The starting design was an antibody Fv, modelled against strands and loops of a cupin domain-containing protein from Eubacteriales.

Target sequence: MLAKVLKDEGLIKSINGVNFVHKILKKGDVIDKHNHPGKEIVFAVMKGSFEITIGEEEKHLVKAGEALNFDGTNTISAVALDDSESLVVLVNKE

Starting design: VH: QVQLQESGPGLVKPSQTLSLTCSFSGFSISGGQGRFGWIRQPSGKGLEWLAHINKYDKKAYNPSLKSRLTISKDTSKNQVSLKITSVTAADTAVYFCARLNDNIDGLDSWGQGTLVTVSS VL: DIQMTQSTSSLSASVGDRVTITCRASQSIDGNLNWYQQKPGKAVKLLIYWATSLQSGVPSRFSGSGSGTDYTLTISSLQQEDFATYFCQQDKDYVITFGQGTKLEIK

Co-folded model of the target and the binder:
């Protein structure tokens, strides 16, 4: 096979200092507060929507087709506002 | 701060059922994300994962032990329990409770462990 | 069933040494590889997740590398508190397996 479909929940690929994480949440599920120091993060919403809190107080509504970019030193937490999925890309900043 | 405390019988006779309970504090197993489960370590040996359960009651078991294992939870007591049937001396180990944090896919909280000895 | 092999069961080193511990998976695990530290009388501690990511609160002298089936934990300048047993662990397909452990002893 020349290509592989990546569809599982959790870490789906790690290559050259880049991690790809598939998040699958039901409406009302929470991504608990955490951070990933030393990483640049893109949180891309594939389905549904999330209310995302960066740095404890900065809130963003991010819908399917949109992405949020932030420095991983900052904390993130989130609430799925409906059944939602995201692809999170985490890049080592070196 | 998440804390996990194992409780077990200490001594179990061969062929009996071993029952273990893990109590969580600082974290709710009914509301929080993650997988909650059990790892054991025989004296002087490595770690062996046994089972885990999430808030939706989705369970996973070590395939080599699955027929003897039952994991369950009691959300009102914030507890996770494991039963191991038909124990032998090979089941003598320190039993750890642990939480797998779904944000990092890692076992970031562990109990201190409880020794269970299977002896006639 | 994915087997994890740590070919070295025991390793002796001195404070200040660069230490490398290896782990091999029986099939590709796509970076789903964690490293843990175990000391007698202490809770097991997560060091590295997703093969290369440093857990919060872990000293920067610890690092992880590897891909596919072959992974390493490196301690760049060994400290007295680093003498412990180190385990690798995979979580691909929701079945968890550990390596046998590598005990790091003081010379």
């Amino acid at each position: 096979m020349l290509a592989k479909v990546l569809k599982d929940e959790g870490l789906i690929k790690s290559i050259n200092g880049v991690n790809f994480v598939h998040k699958i949440l039901k409406k009302g599920d929470v991504i608990d507060k955490h951070n990933h120091p030393g990483k640049e993060i893109v949180f891309a919403v594939m389905k549904g929507s999330f209310e995302i809190t960066i740095g404890e107080e900065e809130k963003h509504l991010v819908k399917a087709g949109e992405a949020l970019n932030f420095d991983g030193t900052n904390t993130i937490s989130a609430v799925a506002l409906d059944d939602s999925e995201s692809l999170v890309v985490l890049v080592n900043k070196e | 701060q998440v804390q996990l405390q194992e409780s077990g019988p200490g001594l179990v006779k061969p062929s009996q059922t071993l029952s273990l309970t893990c109590s969580f504090s600082g974290f709710s197993i009914s509301g929080g994300q993650g997988r909650f489960g059990w790892i054991r370590q025989p004296s002087g040996k490595g770690l062996e994962w046994l089972a885990h359960i999430n808030k939706y009651d989705k369970k996973a078991y070590n395939p080599s032990l699955k027929s003897r294992l039952t994991i369950s939870k009691d959300t009102s007591k914030n507890q996770v329990s494991l039963k191991i049937t038909s124990v032998t001396a090979a089941d003598t180990a320190v039993y750890f409770c642990a939480r797998l944090n779904d944000n990092i896919d890692g076992l970031d909280s562990w109990g201190q462990g409880t020794l269970v000895t299977v002896s006639s | 069933d994915i087997q994890m092999t740590q070919s070295t069961s025991s390793l002796s080193a001195s404070v200040g040494d660069r230490v490398t511990i290896t782990c091999r998976a029986s099939q590709s695990i796509d970076g789903n590889l964690n490293w843990y530290q175990q000391k007698p009388g202490k809770a097991v501690k997560l060091l590295i997740y997703w093969a290369t990511s440093l857990q919060s609160g872990v000293p920067s002298r610890f690092s992880g590398s590897g891909s596919g089936t072959d992974y390493t934990l490196t301690i760049s300048s060994l400290q007295q508190e680093d003498f412990a047993t180190y385990f690798c662990q995979q979580d691909k397909d929701y079945v968890i397996t550990f390596g046998q452990g590598t005990k790091l002893e003081i010379k």

All structures and outcomes described here were computed, not measured. Residues are numbered sequentially along each chain, not by an antibody convention.

In the heavy chain, Lys55 and Tyr56 of CDR-H2 met target Asp29, while CDR-H3 reached target Leu11, Lys23, Asp32 and His34. In the light chain, Tyr49 lay against target His36, Trp50 rested on a patch including target Leu11, Val21 and Leu90, and Ser53 hydrogen-bonded to target Lys39. This served as the first working design.

## Light D30Y

With light D30Y, the complex was predicted to form less readily. In this CDR-L1 position, aspartate and tyrosine alike only grazed target Leu11 and Ser14. The ring thus added no firm contact, while heavy Asp105 lost its hydrogen bond to the target Leu11 backbone, a possible cause of the decline. Aspartate was retained.

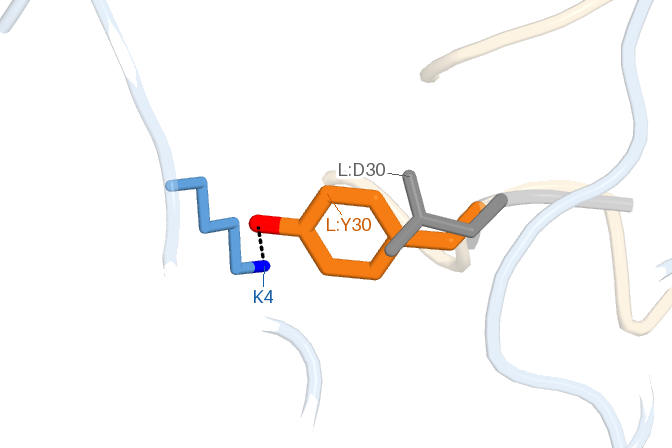
Light D30Y near target Lys4, with the old side chain gray, the new one orange and the target residue blue. Dashes in these pictures mark polar contacts in a single prediction; only those that persist from model to model count as bonds in the text.

## Heavy D105E

Once heavy D105E was in the sequence, predicted affinity was about the same. The longer CDR-H3 side chain preserved the hydrogen bond to the target Leu11 backbone and also touched target Gly10, while light Trp50 lost contact with target Asn19. Either acid apparently served here, and the working design kept aspartate.

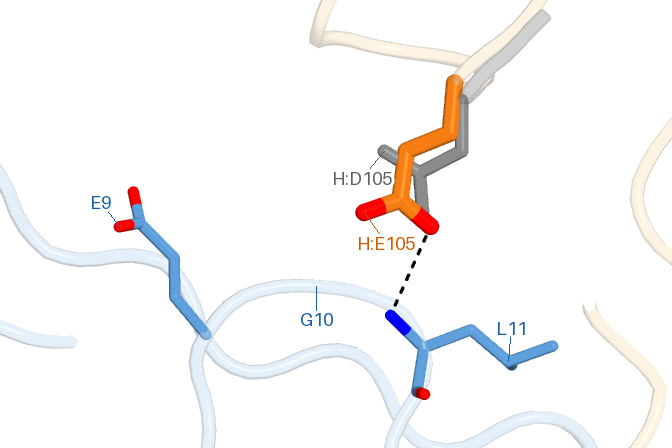
Heavy D105E beside target Glu9, Gly10 and Leu11.

## Heavy N103D

Against the working design, the heavy N103D variant lost on predicted affinity. This CDR-H3 asparagine had hydrogen-bonded to target Lys23, His34 and the Asp32 backbone. Aspartate still lay against the histidine and formed a salt bridge with the lysine, but gave up the other bonds. An amide can donate hydrogen bonds and a carboxylate cannot, which may explain the result. Asparagine stayed.

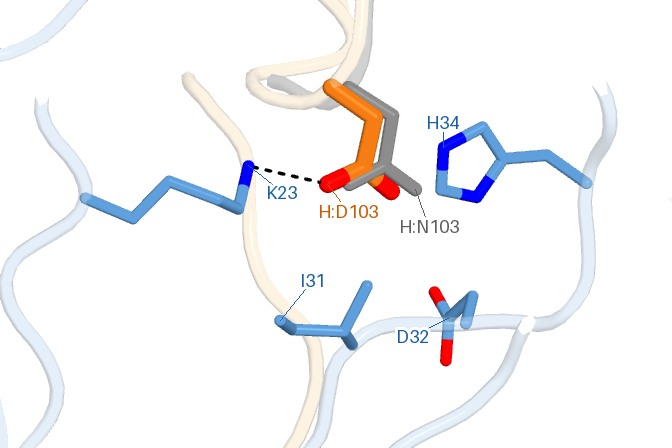
Heavy N103D among target Lys23, Asp32 and His34.

## Light N32S, Y49W and T52V

With light N32S, Y49W and T52V together, the modelled hold on the target was looser than the working design's. Serine in CDR-L1 scarcely reached target Leu11, where asparagine had packed. Tryptophan remained against target His36 without tyrosine's hydrogen bond, and neighbouring light Trp50 lost contact with that histidine. Valine gave up threonine's faint contact with target Asn92. The cost could not be assigned to any single replacement, and none was kept.

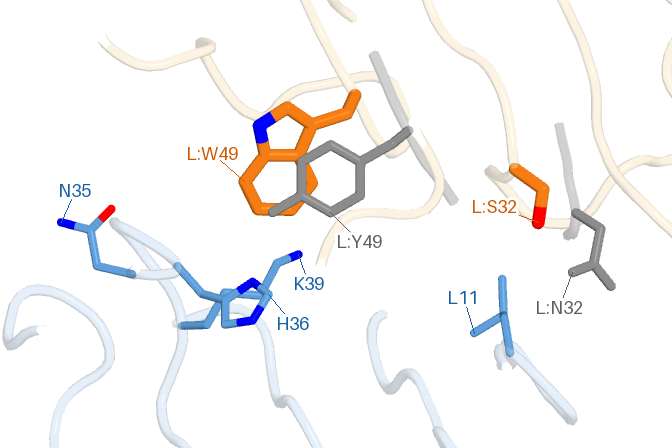
Light Y49W and N32S with target Leu11, Asn35, His36 and Lys39.

## Heavy N103Q

For heavy N103Q, the prediction was worse binding. Glutamine kept the bond to target Lys23 and the packing against target His34, but no longer hydrogen-bonded to that histidine or the target Asp32 backbone. Heavy Tyr56 also left target Lys26, and heavy Asp105 lost its backbone bond. Since the amide was preserved, side-chain length seemed to matter as well. The variant was set aside.

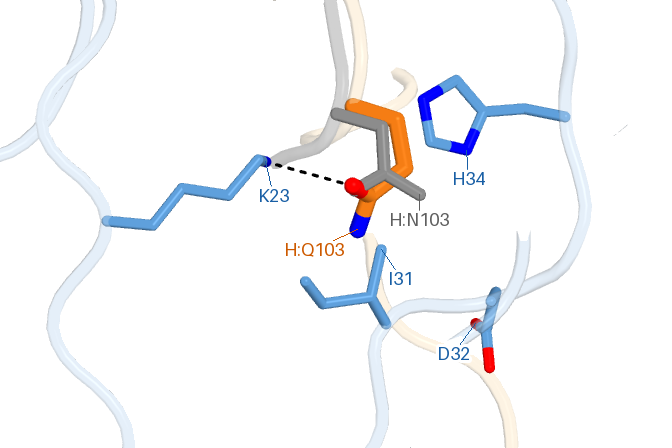
Heavy N103Q beside target Lys23, Asp32 and His34.

## Heavy N103P, light N32V and D93N

There was reason to expect weaker binding from heavy N103P combined with light N32V and D93N. Proline lay against target His34 but made none of asparagine's hydrogen bonds. Valine only brushed target Leu11, whose backbone also lost its bond to heavy Asp105. Light D93N removed a negative charge near target Asp8, but any benefit was apparently outweighed. The working design was unchanged.

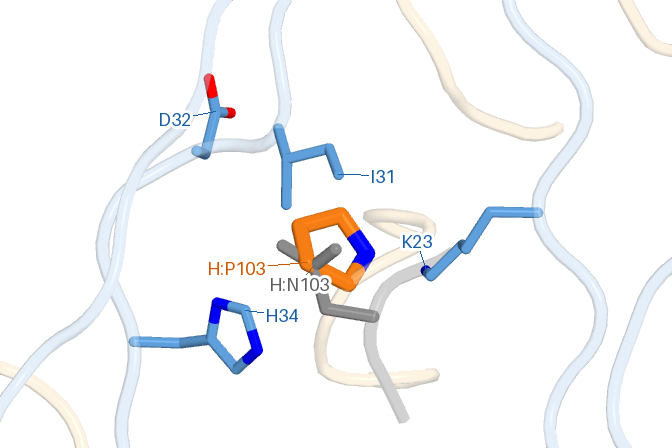
Heavy N103P with target Lys23, Asp32 and His34.

## Light T52D

With light T52D, the complex was predicted to form more readily. The CDR-L2 threonine had hardly reached target Asn92, whereas aspartate hydrogen-bonded to it and formed a salt bridge with target Lys39. A carboxylate suits both an amide donor and a positive charge, and these gains probably outweighed the contact lost between light Trp50 and target Asn19. The variant became the working design.

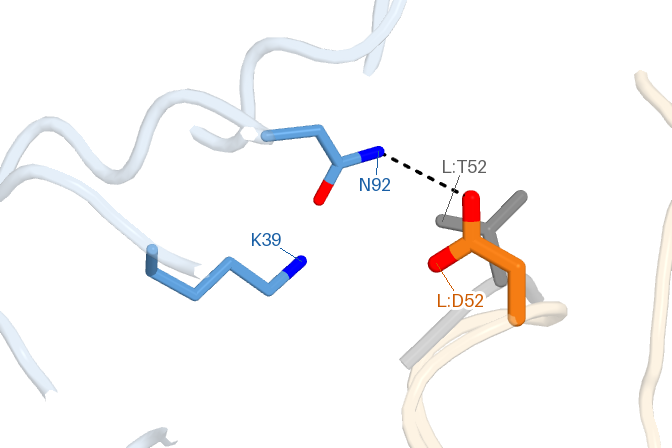
Light T52D beside target Lys39 and Asn92.

## Heavy N103G

Once heavy N103G was introduced, computed affinity was far lower. Glycine lost asparagine's hydrogen bonds and packing, and may have made CDR-H3 more flexible. The light chain was affected too: its Asp52 parted from target Lys39 and Asn92, and its Asn32 lost a bond to the target Leu11 backbone present in the working design. A new contact between light Ser56 and target Pro37 did not compensate, so asparagine remained.

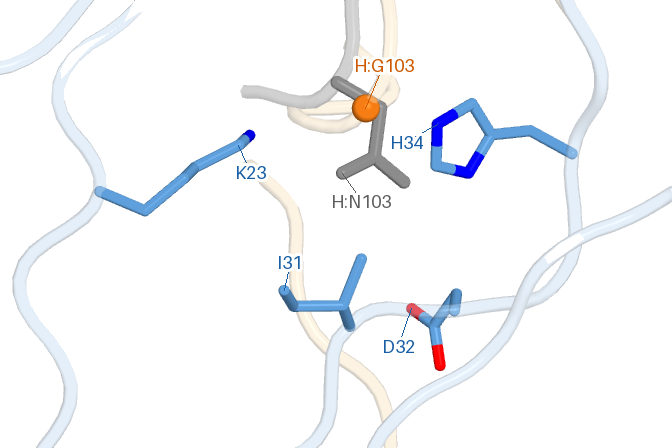
Heavy N103G near target Lys23, Asp32 and His34.

## Light Y49M

Against the working design, light Y49M lost heavily on predicted affinity. Although a framework residue, the tyrosine both packed against target His36 and hydrogen-bonded to it. Methionine, with neither ring nor hydroxyl, found no lasting contact. Heavy Asn103 and light Asn32 also lost their bonds to the target backbone, suggesting that tyrosine helped seat both chains. It was retained.

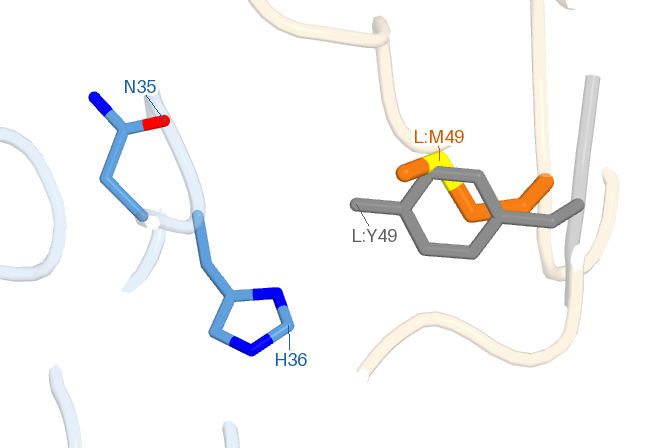
Light Y49M beside target Asn35 and His36.

## Light W50L

Judged against the working design, the light W50L variant had a much looser predicted hold. The CDR-L2 tryptophan had covered target Leu11, Val21, His36 and Leu90. Leucine may be too small to span this largely nonpolar patch, but the variant could not be placed reliably on the target, leaving its contacts unknown. Tryptophan stayed.

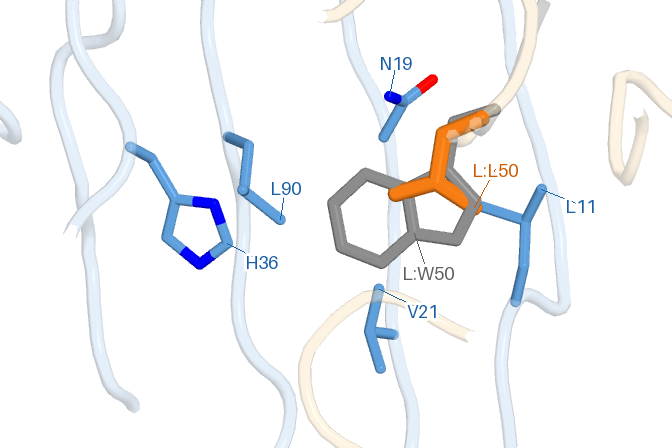
Light W50L with target Leu11, Asn19, Val21, His36 and Leu90.

## Light Y49L

For light Y49L, the computed verdict was far worse binding. Like methionine, leucine failed to engage target His36, and the same bonds from heavy Asn103 and light Asn32 to the target backbone disappeared, although light Trp50 regained target Asn19. Hydrophobicity alone therefore seemed a poor substitute for tyrosine's ring and hydroxyl. The replacement was dropped.

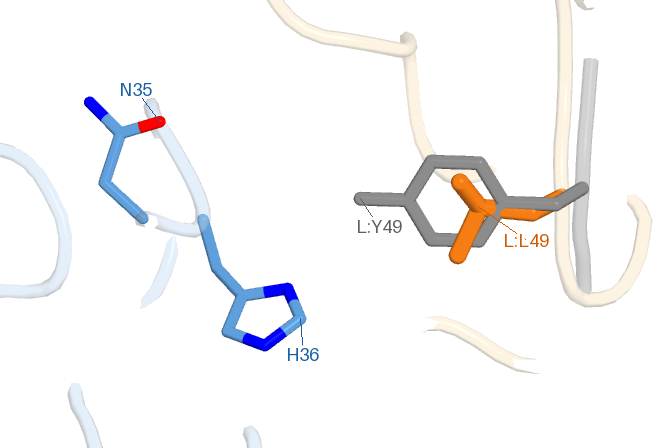
Light Y49L near target Asn35 and His36.

## Heavy Y56F, light D30Y and S53T

Heavy Y56F with light D30Y and S53T was expected to make binding much weaker. Phenylalanine stayed against target Lys26 but lacked the hydroxyl that had bonded to target Asp29. Threonine lost serine's bond to target Lys39, which also lost its salt bridge with light Asp52. Light Tyr30 gained packing against target Lys4 and a backbone-to-backbone bond with target Ser14, yet heavy Asn103 and light Asn32 lost their bonds to the target backbone. The polar losses may have outweighed the new contacts, though no single cause was isolated. All three replacements were discarded.

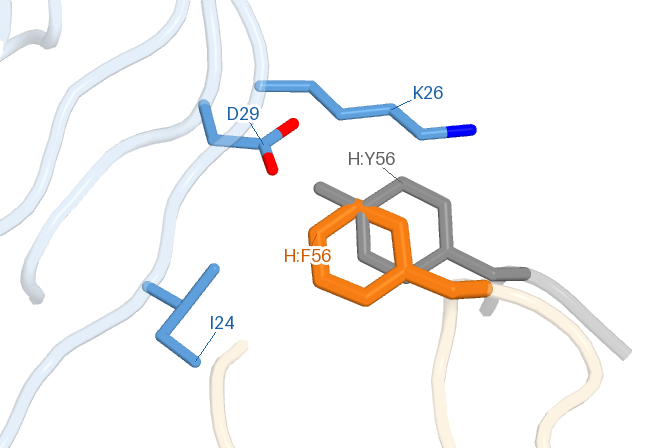
Heavy Y56F beside target Ile24, Lys26 and Asp29.

## Heavy I104F

Upon the heavy I104F replacement, the modelled complex formed more readily. Isoleucine in CDR-H3 had only skimmed target His36, while phenylalanine packed against both target His34 and His36 with no contact lost elsewhere. Its broad, flat ring probably matched the imidazoles better than a branched aliphatic group could. The replacement joined light T52D in the working design.

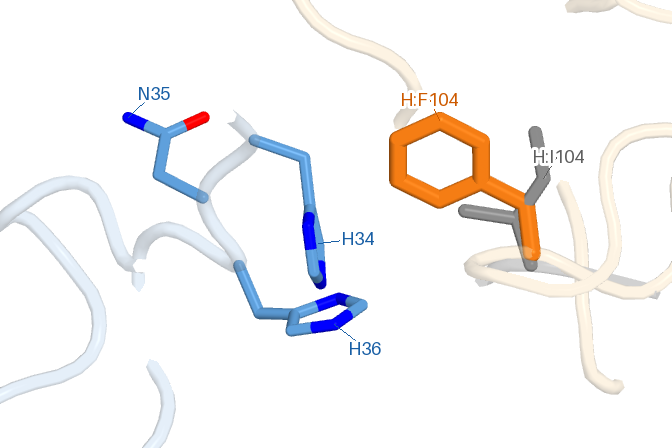
Heavy I104F with target His34, Asn35 and His36.

## Heavy F27E

Once heavy F27E was present, predicted affinity was lower. The CDR-H1 phenylalanine had made only marginal contact with target Asp32, and glutamate put a negative charge beside that acid. Light Asp93 also came close to target Asp8. Repulsion plausibly outweighed new contacts from light Trp50 to target Asn19 and from light Ser56 to target Asn35. Phenylalanine was kept.

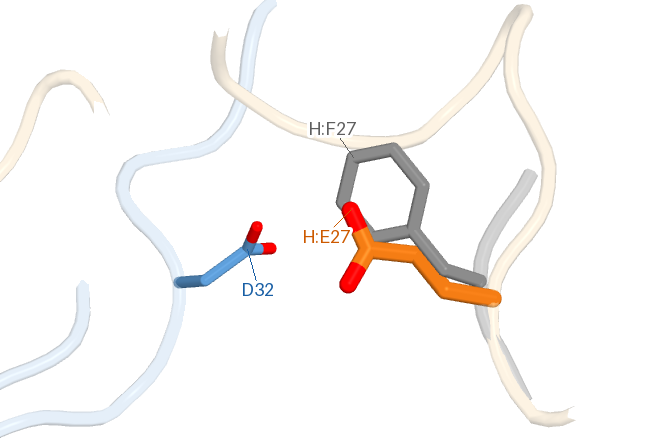
Heavy F27E near target Asp32.

## Heavy G31L and G106A, light D93G

Against the working design, the variant combining heavy G31L and G106A with light D93G won on predicted affinity. These positions, in CDR-H1, CDR-H3 and CDR-L3 respectively, had no persistent target contact before or after, so the contacts did not explain the gain. All three replacements were carried forward, their separate contributions unknown.

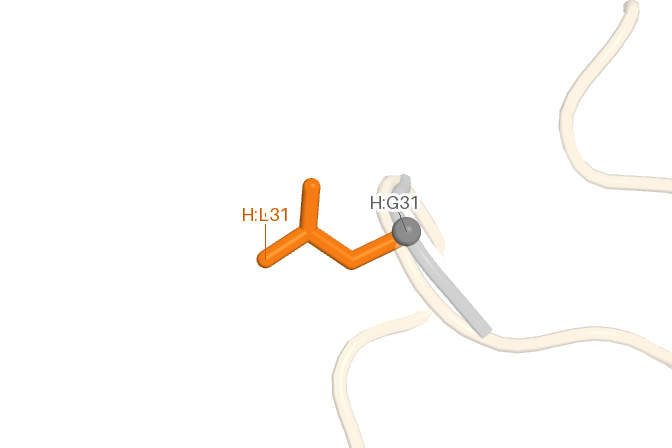
Heavy G31L, with no target residue close enough to be drawn.

## Heavy Y56R

Judged against the working design, the heavy Y56R variant's computed hold was neither clearly firmer nor looser. Arginine lay against target Lys26 as tyrosine had, and exchanged the hydrogen bond to target Asp29 for a salt bridge. Each side chain offers nonpolar surface ending in a polar group, which may explain the similar outcome. Tyrosine remained.

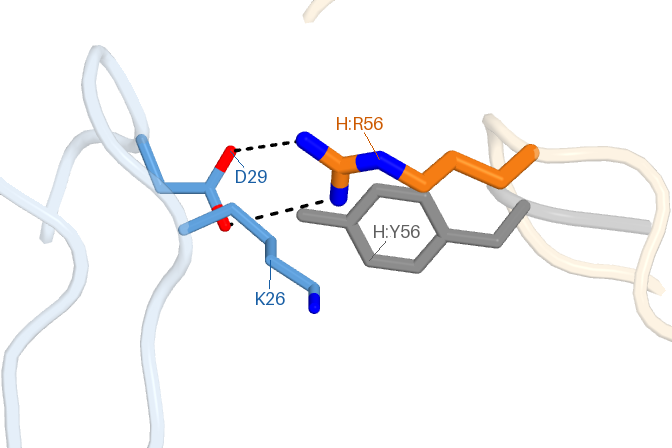
Heavy Y56R beside target Lys26 and Asp29.

## Heavy Q33N and F104Y, light D52W

For heavy Q33N and F104Y with light D52W, the prediction was much worse binding. In CDR-H1, asparagine traded glutamine's contacts with target Asp29 for hydrogen bonds to target Asp32 and the Val30 backbone. Tyrosine preserved the packing against both target histidines and added a bond to the target Asn35 backbone. Tryptophan spread over target Gly17, Val18, Asn19 and Asn92, but lost aspartate's hydrogen bond to the last of these.

Meanwhile, heavy Lys55 lost its salt bridge with target Asp29, and heavy Tyr56 left target Lys26. This disruption of CDR-H2 may have cost more than the new contacts supplied, but it could not be traced to one replacement. None was adopted.

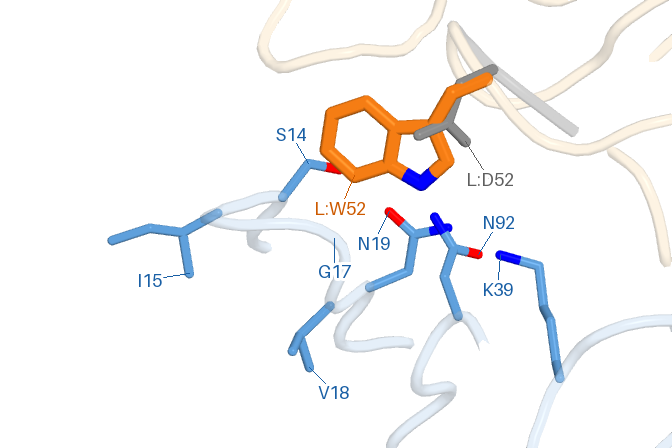
Light D52W with target Gly17, Val18, Asn19, Lys39 and Asn92.

## Heavy F104S

There was reason to expect that heavy F104S weakened binding. The small, polar serine made no lasting contact where phenylalanine had lain against target His34 and His36. This supported the inference that the site favored a broad ring, and phenylalanine stayed.

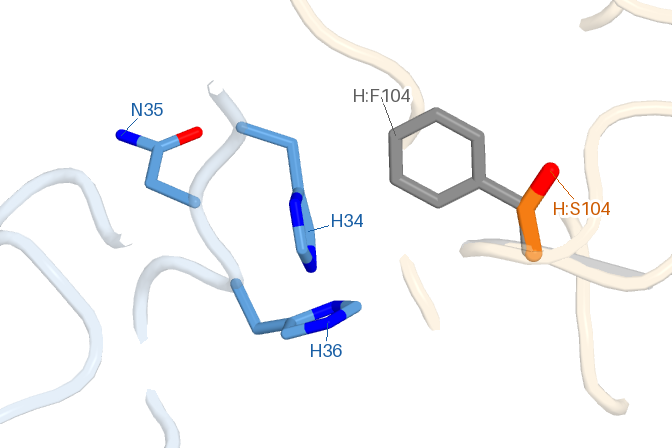
Heavy F104S near target His34, Asn35 and His36.

## The resulting design

The best design overall had this sequence: VH: QVQLQESGPGLVKPSQTLSLTCSFSGFSISLGQGRFGWIRQPSGKGLEWLAHINKYDKKAYNPSLKSRLTISKDTSKNQVSLKITSVTAADTAVYFCARLNDNFDALDSWGQGTLVTVSS VL: DIQMTQSTSSLSASVGDRVTITCRASQSIDGNLNWYQQKPGKAVKLLIYWADSLQSGVPSRFSGSGSGTDYTLTISSLQQEDFATYFCQQDKGYVITFGQGTKLEIK

It carried heavy G31L, I104F and G106A with light T52D and D93G. Its predicted binding was far better than that of the starting design, and its interface was modelled with confidence.

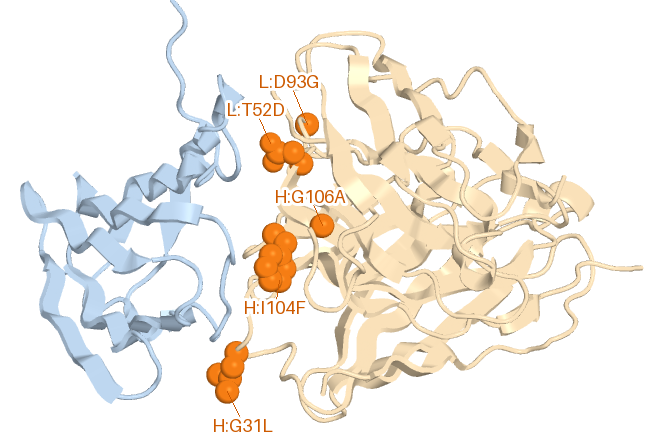
The whole final complex, with the target pale blue, the binder pale orange and side chains that differ from the start shown as orange spheres.

The predictions favored a binder that surrounded target His34 and His36 with aromatic rings and well-placed hydrogen bonds. That meant asparagine at heavy 103, phenylalanine at heavy 104 and tyrosine at light 49, with tryptophan at light 50 extending over target Leu11, Val21 and Leu90.

Around this core, they favored complementary polar groups. Heavy Gln33, Lys55 and Tyr56 engaged target Asp29, with arginine a comparable choice at heavy 56. Light Asn32 and an acid at heavy 105 bonded to the target Leu11 backbone. Light Ser53 met target Lys39, and light Asp52 met target Asn92, although its earlier salt bridge was absent from the final model.

The predictions argued against changing the length or charge of heavy Asn103, exchanging the core rings for aliphatic or small side chains, and placing an acid at heavy 27 beside target Asp32. They also disfavored added bulk that came with the loss of established hydrogen bonds and salt bridges.